# Nanobody mutations against holo-[acyl-carrier-protein] synthase

The nanobody covers a patch of helices, a strand edge and a glycine-rich loop on holo-[acyl-carrier-protein] synthase from Gammaproteobacteria. This surface mixes aromatic side chains, arginines and exposed backbone. All complexes here are computer models, and every binding outcome is predicted from them rather than measured.

Target: MIVSIGTDICSLSRIESAWRRFGDRFVERVLSAGERRAFYELAVANRAAYLCKRFAAKEALGKALGTGIGAGISWQHMEVRRRRGEAPEVVLSGEAKVRADAMGVERIHLSLSDEKDFALAFAVFESR

Starting nanobody: EVQLVESGGGLVQAGGSLRLSCVASGIIFDFGGQAWYRQPPGNERDWVATIARDRTMYADSVKGRFTVSRDNAKNTLYLQMNSLEPEDTATYYCWDSFENIWGQGTLVTVSS

Computed backbone of the complex, before any changes:
């Protein structure tokens, strides 16, 4: 049963502006430790797109949780993992996990898409 | 350095209205989301409302009575509170998601 959905569209230019203003603080605020390692291994030209997709994903997850980022939920409670040839995998921790469990969420589906100027994320929370 | 300053709190009779303001410095308001929280006397801080870009979300206890909005040109977040009840008595805080910072709060007291 679908219990919640969330979507977000993120502008690449907005992400680039935030990253330029805040530098590494922006990356550290939005990305988990695992995501930061992958991020810094990317060619510089690909880093903004990675940030944009991850930001869109985490905003979509926050909406699916019903609060957005807030109510004790942060970007650090969310990690998007991508294995070779597989759909993105979502791992929730902290208050995000607590809230998802209280909603009866057993599976999280995430789809990401991007174009030159935007990234889109779509999240589906599924119960039994 | 980044600061949030709330204002507009005060004493109001039940059924009345107040508008809270939160002025920010050094924050990109159109990037992350901002939220209002409240802490009733002797209780934990509770989430009230979130605004991110053009979307708003509300706690069930305030839906239909409170409206969050912002003016990006003035770096100001607002909370319009209507139909106030004594249970709305609390110190109200604004919060910025990107900086993970809080204002110092503004006290709202609703008398019966």
């Amino acid at each position: 049963m679908i219990v919640s959905i969330g979507t977000d569209i993120c502008s690449l230019s907005r992400i680039e502006s935030a990253w330029r203003r805040f530098g590494d603080r922006f990356v550290e605020r939005v990305l988990s430790a695992g995501e930061r390692r992958a991020f810094y291994e990317l060619a510089v030209a690909n880093r903004a797109a990675y940030l944009c997709k991850r930001f869109a994903a985490k905003e979509a997850l926050g909406k699916a949780l019903g609060t957005g980022i807030g109510a004790g939920i942060s970007w650090q409670h969310m990690e998007v993992r991508r294995r070779r040839g597989e759909a993105p995998e979502v791992v929730l921790s902290g208050e995000a996990k607590v809230r998802a469990d209280a909603m009866g969420v057993e599976r999280i589906h995430l789809s990401l898409s991007d174009e030159k100027d935007f990234a889109l994320a779509f999240a589906v929370f599924e119960s039994r | 350095e980044v600061q949030l300053v709330e204002s507009g709190g005060g004493l109001v009779q039940a059924g009345g209205s107040l508008r809270l303001s939160c002025v920010a410095s050094g924050i990109i308001f159109d990037f992350g989301g901002q939220a209002w929280y409240r802490q009733p006397p002797g209780n934990e801080r509770d989430w009230v409302a979130t605004i991110a870009r053009d979307r708003t979300m509300y706690a069930d206890s305030v839906k239909g009575r409170f409206t969050v909005s912002r003016d990006n040109a003035k770096n100001t977040l607002y909370l319009q509170m209507n139909s106030l009840e004594p249970e709305d008595t609390a110190t109200y805080y604004c919060w910025d998601s990107f900086e993970n910072i809080w204002g110092q709060g503004t006290l709202v007291t609703v008398s019966s």

Residues are numbered sequentially along each chain, not by an antibody convention. Each mutant makes one change to the template, meaning the best nanobody so far.

## 1. Isoleucine 28 to proline

Problem: Does changing isoleucine 28 to proline reduce binding to the target?

Solution: No, predicted binding holds. In CDR1, Ile28 rests against the target's Arg21 and Phe22, while proline keeps only Phe22. The Arg21 contact seems dispensable. The template is unchanged.

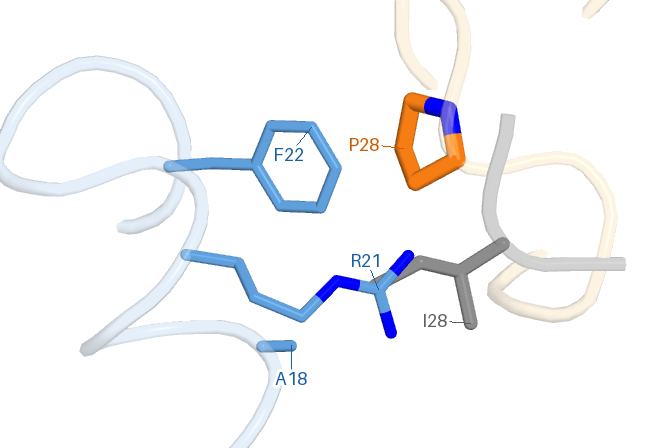
Isoleucine 28 to proline near target Ala18, Arg21 and Phe22, with the old side chain gray, the new one orange and target residues blue. These views use one predicted model apiece and draw its polar contacts as dashes; the discussion ignores those that don't recur across predictions.

## 2. Glycine 26 to glutamate

Problem: Does changing glycine 26 to glutamate reduce the binder's affinity?

Solution: No, computed affinity seems steady. Gly26 in CDR1 only grazes target Phe22, and glutamate finds no lasting partner despite the arginines on this surface. Binder Ile28 loses target Arg21, and binder Asp30 loses its backbone hydrogen bond to target Arg14, at no evident cost. The template stays.

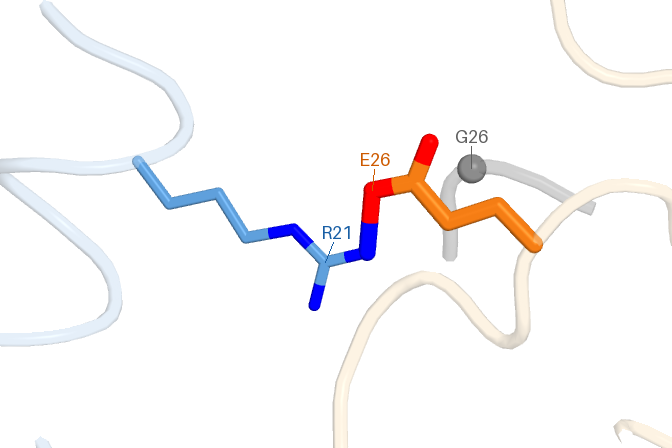
Glycine 26 to glutamate, with target Arg21.

## 3. Phenylalanine 98 to asparagine

Problem: Relative to the template, is the phenylalanine 98 to asparagine mutant a tighter or a looser binder?

Solution: Looser, by prediction. Phe98 in CDR3 nestles against the target's Phe22, Phe26 and Arg29, and its backbone hydrogen-bonds to Arg29. Small, polar asparagine probably cannot replace the ring, but the mutant's placement is too uncertain to read its contacts. Phe98 stays.

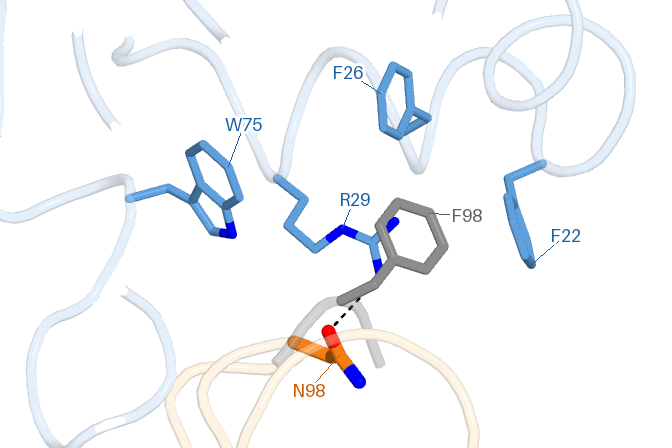
Phenylalanine 98 to asparagine, with target Phe22, Phe26, Arg29 and Trp75.

## 4. Glycine 26 to valine

Problem: Is changing glycine 26 to valine harmful or helpful?

Solution: Neither, in the model. Valine gives up glycine's faint touch on target Phe22 and settles against nothing else. Binder Phe98 gains target Arg25, while binder Ile28 loses target Arg21. With charged and nonpolar replacements both neutral, this CDR1 position appears peripheral. Gly26 stays.

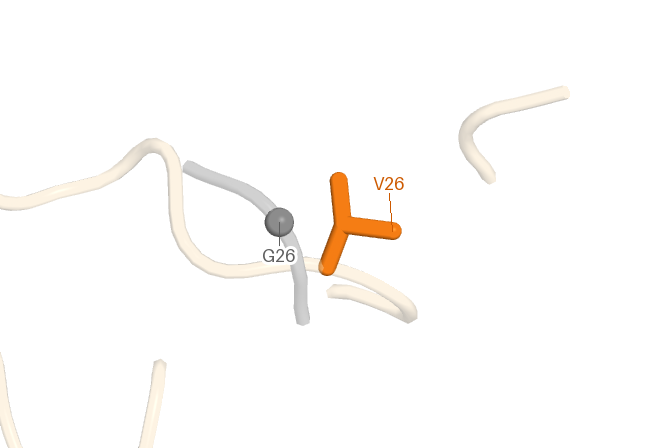
Glycine 26 to valine, with no target residue close enough to draw.

## 5. Asparagine 100 to serine

Problem: Does changing asparagine 100 to serine reduce binding?

Solution: No, modelled binding holds. Asn100 in CDR3 just brushes target Arg29, and the shorter serine has no stable contact, so little is lost. Elsewhere, binder Thr50 leans on target Thr67, and binder Asp54 forms a salt bridge with target Lys63 while nearing the like-charged target Asp8. The template is unchanged.

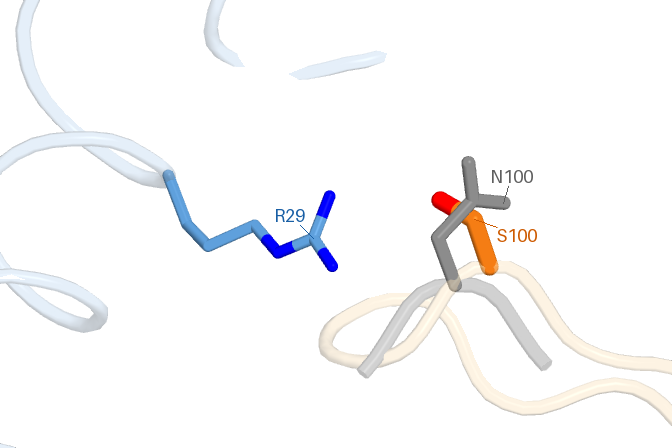
Asparagine 100 to serine, with target Arg29.

## 6. Methionine 57 to phenylalanine

Problem: Does changing methionine 57 to phenylalanine reduce affinity?

Solution: No, predicted affinity increases. Met57 in CDR2 lies against the target's Lys63, Gly66 and Thr67. Phenylalanine keeps these and adds Gly68. Glycines leave the loop's backbone exposed, which plausibly suits a flat ring. Binder Asp54 also pairs with target Lys63 and nears target Asp8, but it does so in mutant 5 without benefit, making the ring the likelier cause. This mutant becomes the template.

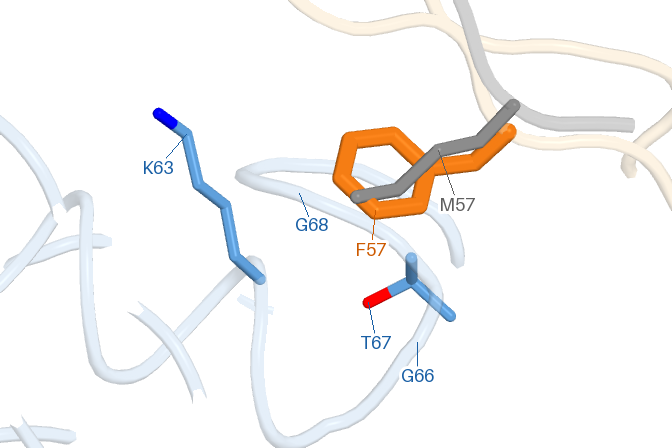
Methionine 57 to phenylalanine, with target Lys63, Gly66, Thr67 and Gly68.

## 7. Isoleucine 28 to aspartate

Problem: Is the isoleucine 28 to aspartate mutant a tighter or a looser binder than the template?

Solution: Neither; predicted affinity is about the same. Ile28 now leans only on target Arg21. Aspartate offers the opposite charge to that arginine, yet only skims it and forms no salt bridge. As with proline, weakening this contact seems to matter little. Ile28 stays.

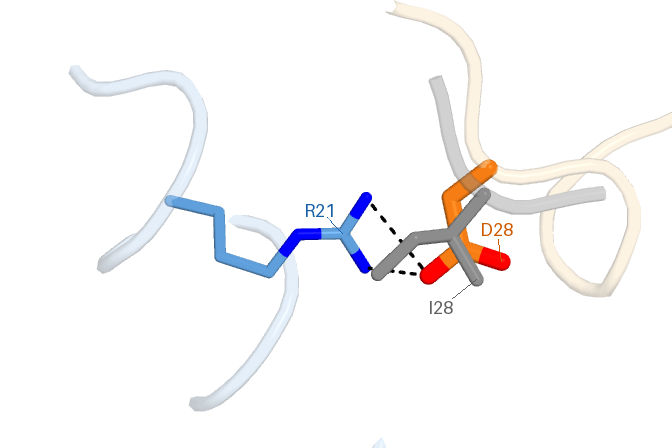
Isoleucine 28 to aspartate, with target Arg21.

## 8. Arginine 55 to tyrosine

Problem: Is changing arginine 55 to tyrosine harmful or helpful?

Solution: Very helpful, according to the prediction. Arg55 in CDR2 lies against target Lys63, another positive residue. Tyrosine keeps that contact, adds target Gly68 and hydrogen-bonds to the backbone of target Ile69. A neutral ring with a hydroxyl probably suits both the lysine and the open loop. The gain comes even though binder Arg53 loses its salt bridge to target Asp8 and its close fit against target Arg14. The new template carries Tyr55 and Phe57.

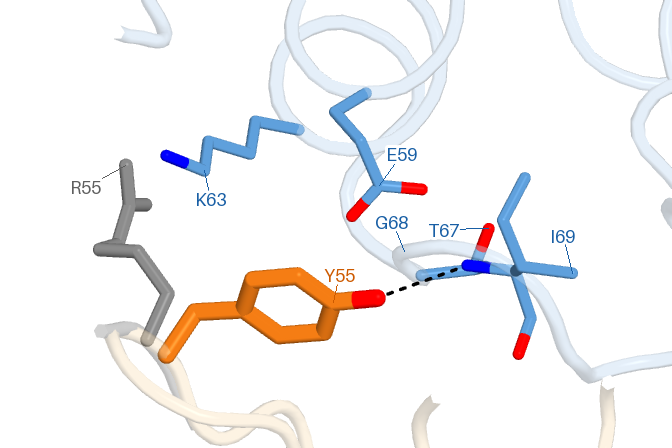
Arginine 55 to tyrosine, with target Glu59, Lys63, Thr67, Gly68 and Ile69.

## 9. Phenylalanine 31 to isoleucine

Problem: Does changing phenylalanine 31 to isoleucine reduce binding?

Solution: No, binding is expected to hold. Phe31 in CDR1 sits among the target's Ala18, Phe26 and Phe55. Isoleucine keeps them all and reaches target Arg14, which binder Arg53 also touches again. Nonpolar bulk seems sufficient here, even without a ring. The template keeps Phe31.

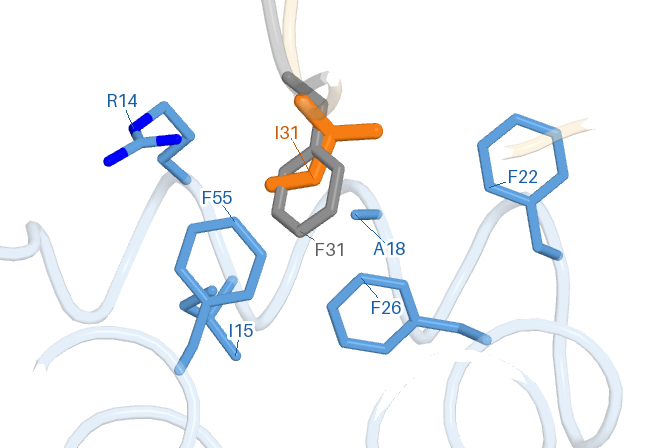
Phenylalanine 31 to isoleucine, with target Arg14, Ala18, Phe26 and Phe55.

## 10. Serine 97 to valine

Problem: Does changing serine 97 to valine reduce affinity?

Solution: Yes, computed affinity decreases. Ser97 in CDR3 touches target Trp75 and makes a backbone hydrogen bond to target Arg29. Valine keeps both and adds target Ile69. However, binder Trp95 loses Ile69, while binder Phe98 picks up Trp75. The branched side chain may crowd its neighbors into a poorer fit. Ser97 stays.

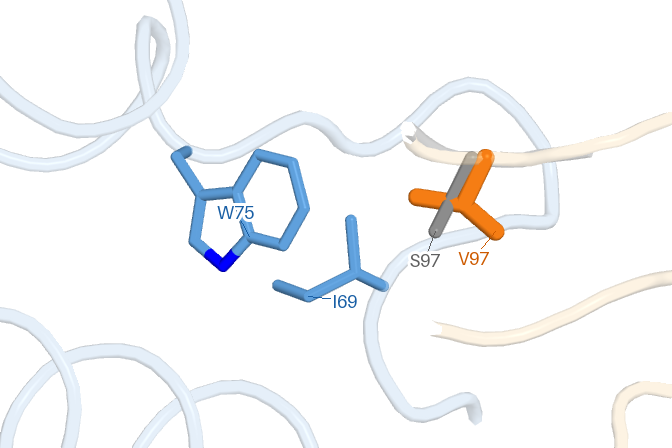
Serine 97 to valine, with target Ile69 and Trp75.

## 11. Arginine 53 to tyrosine

Problem: Is the arginine 53 to tyrosine mutant a tighter or a looser binder than the template?

Solution: Much looser, in the prediction. Arg53 in CDR2 sits near the like-charged target Arg14, and tyrosine rests against that residue instead. Binder Asp30 gains a salt bridge to target Arg21, and binder Tyr55 a hydrogen bond to target Glu59. These changes look favorable, so the contacts do not explain the loss. Arg53 stays.

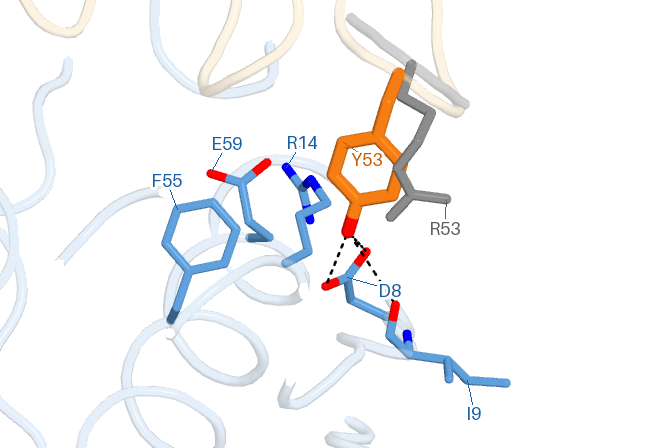
Arginine 53 to tyrosine, with target Asp8, Ile9, Arg14, Phe55 and Glu59.

## 12. Phenylalanine 98 to asparagine

Problem: In the present template, is changing phenylalanine 98 to asparagine harmful or helpful?

Solution: Very harmful, as modelled. Phe98 contacts the target's Phe22, Arg25, Phe26 and Arg29, with a backbone hydrogen bond to Arg29. Asparagine retains only a glancing touch on Arg29, suggesting that the ring anchors CDR3. New contacts from binder Ile28 to target Phe22 and binder Tyr55 to target Glu59 do not compensate. The template is unchanged.

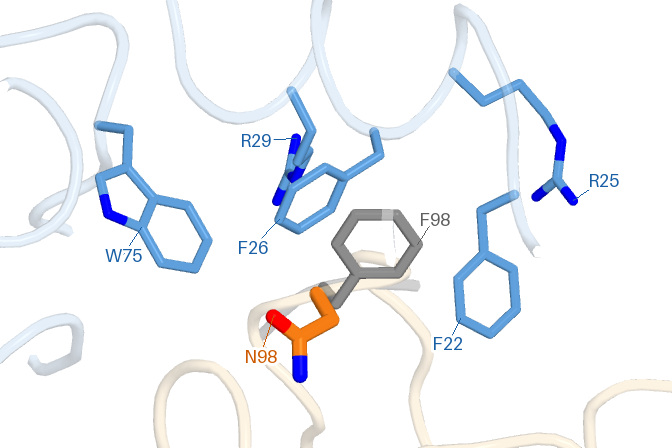
Phenylalanine 98 to asparagine, with target Phe22, Arg25, Phe26 and Arg29.

## 13. Tryptophan 95 to tyrosine

Problem: Does changing tryptophan 95 to tyrosine reduce binding?

Solution: No, predicted binding holds. Trp95 in CDR3 covers the target's Ile69 and Gly70. Tyrosine gives these up and hydrogen-bonds to target Arg29, apparently an even trade. The template keeps Trp95.

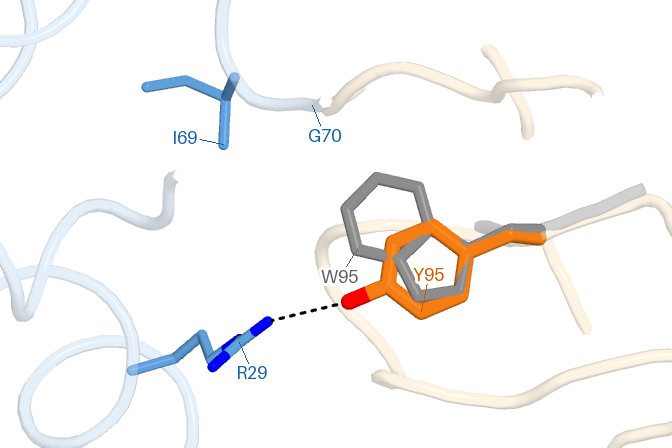
Tryptophan 95 to tyrosine, with target Arg29, Ile69 and Gly70.

## 14. Phenylalanine 98 to histidine

Problem: Does changing phenylalanine 98 to histidine reduce affinity?

Solution: Yes, predicted affinity falls sharply. Histidine keeps the target's Phe22, Phe26 and Arg29, including the backbone hydrogen bond, but loses Arg25. Neighboring binder Ser97 lets go of target Arg29 and Trp75. Binder Ile28 gains target Phe22 and binder Arg53 regains its salt bridge to target Asp8, without rescue. A smaller, more polar ring seems inadequate for this hydrophobic site. Phe98 stays.

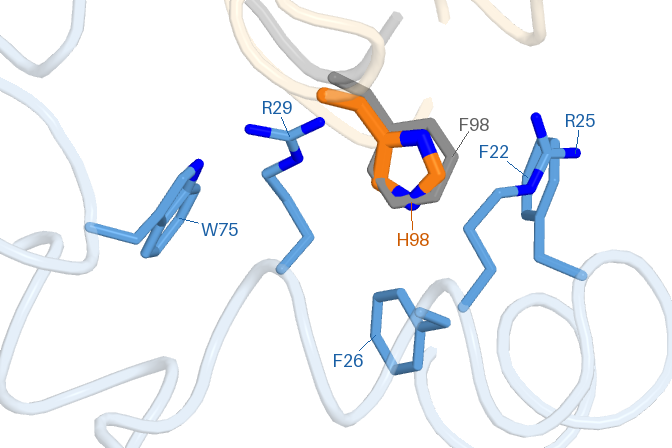
Phenylalanine 98 to histidine, with target Phe22, Arg25, Phe26 and Arg29.

## 15. Serine 97 to glycine

Problem: Is the serine 97 to glycine mutant a tighter or a looser binder than the template?

Solution: Looser, as computed. Glycine loses serine's backbone hydrogen bond to target Arg29 and hardly reaches target Trp75, though binder Arg53 gains contact with target Arg14. Glycine may leave CDR3 too flexible. Since valine also fares worse, serine's small size or its hydroxyl may be what suits this spot. Ser97 stays.

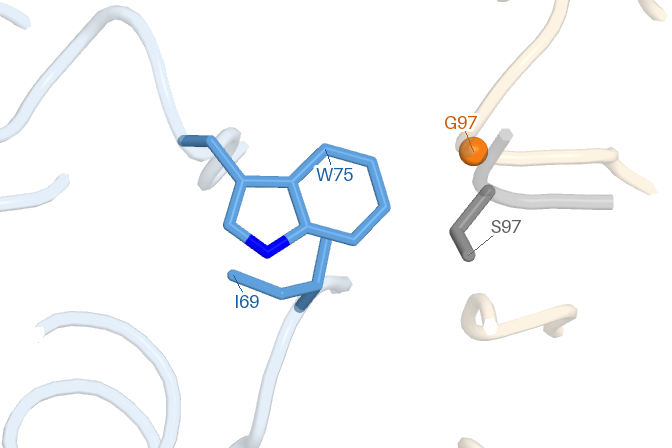
Serine 97 to glycine, with target Ile69 and Trp75.

## 16. Tryptophan 95 to leucine

Problem: Is changing tryptophan 95 to leucine harmful or helpful?

Solution: Harmful, the model suggests. Leucine loses the target's Ile69 and Gly70 and, unlike tyrosine, gains nothing in return, probably because it is shorter and cannot hydrogen-bond. Binder Ser97 trades target Trp75 for a hydrogen bond to the Ile69 backbone, while binder Phe98 trades target Arg25 for Trp75. The template is unchanged.

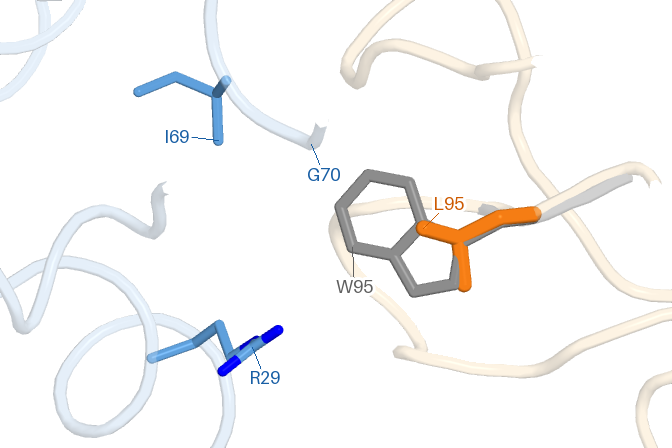
Tryptophan 95 to leucine, with target Arg29, Ile69 and Gly70.

## The final design

The best design is mutant 8, which carries methionine 57 to phenylalanine and arginine 55 to tyrosine. It is predicted to bind far better than the start, and its interface is modelled with confidence.

Final nanobody: EVQLVESGGGLVQAGGSLRLSCVASGIIFDFGGQAWYRQPPGNERDWVATIARDYTFYADSVKGRFTVSRDNAKNTLYLQMNSLEPEDTATYYCWDSFENIWGQGTLVTVSS

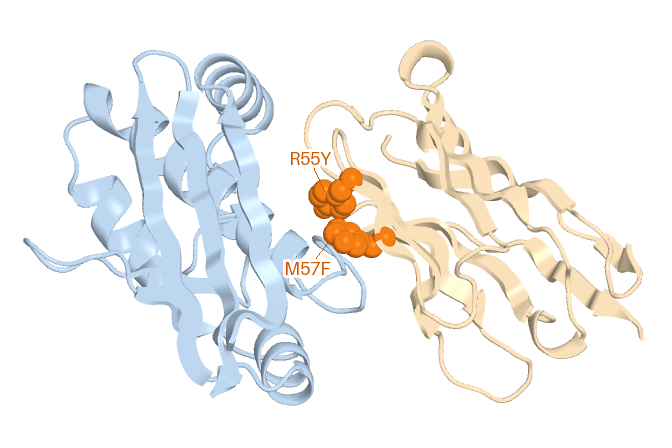
The final complex, with the target pale blue, the binder pale orange and the side chains that differ from the start as orange spheres.

## What this target wants from a binder

The predictions favor aromatic side chains in CDR2 against the target's Lys63 and glycine-rich loop: phenylalanine at binder position 57, and tyrosine at 55, where it also bonds to exposed backbone. Binder framework residues Tyr37 and Trp47, along with Thr50 in CDR2, contact the same loop but are untested.

In CDR3, the models favor a large nonpolar ring at 98 against target Phe22 and Phe26, serine at 97, and tryptophan or tyrosine at 95. In CDR1, either phenylalanine or isoleucine serves at 31. Binder positions 26, 28 and 100 tolerate the substitutions tried but gain nothing, even from acidic residues at 26 and 28.

The predictions argue against asparagine or histidine at 98, valine or glycine at 97, and leucine at 95. They also favor keeping binder Arg53 over tyrosine, although its contacts do not show why.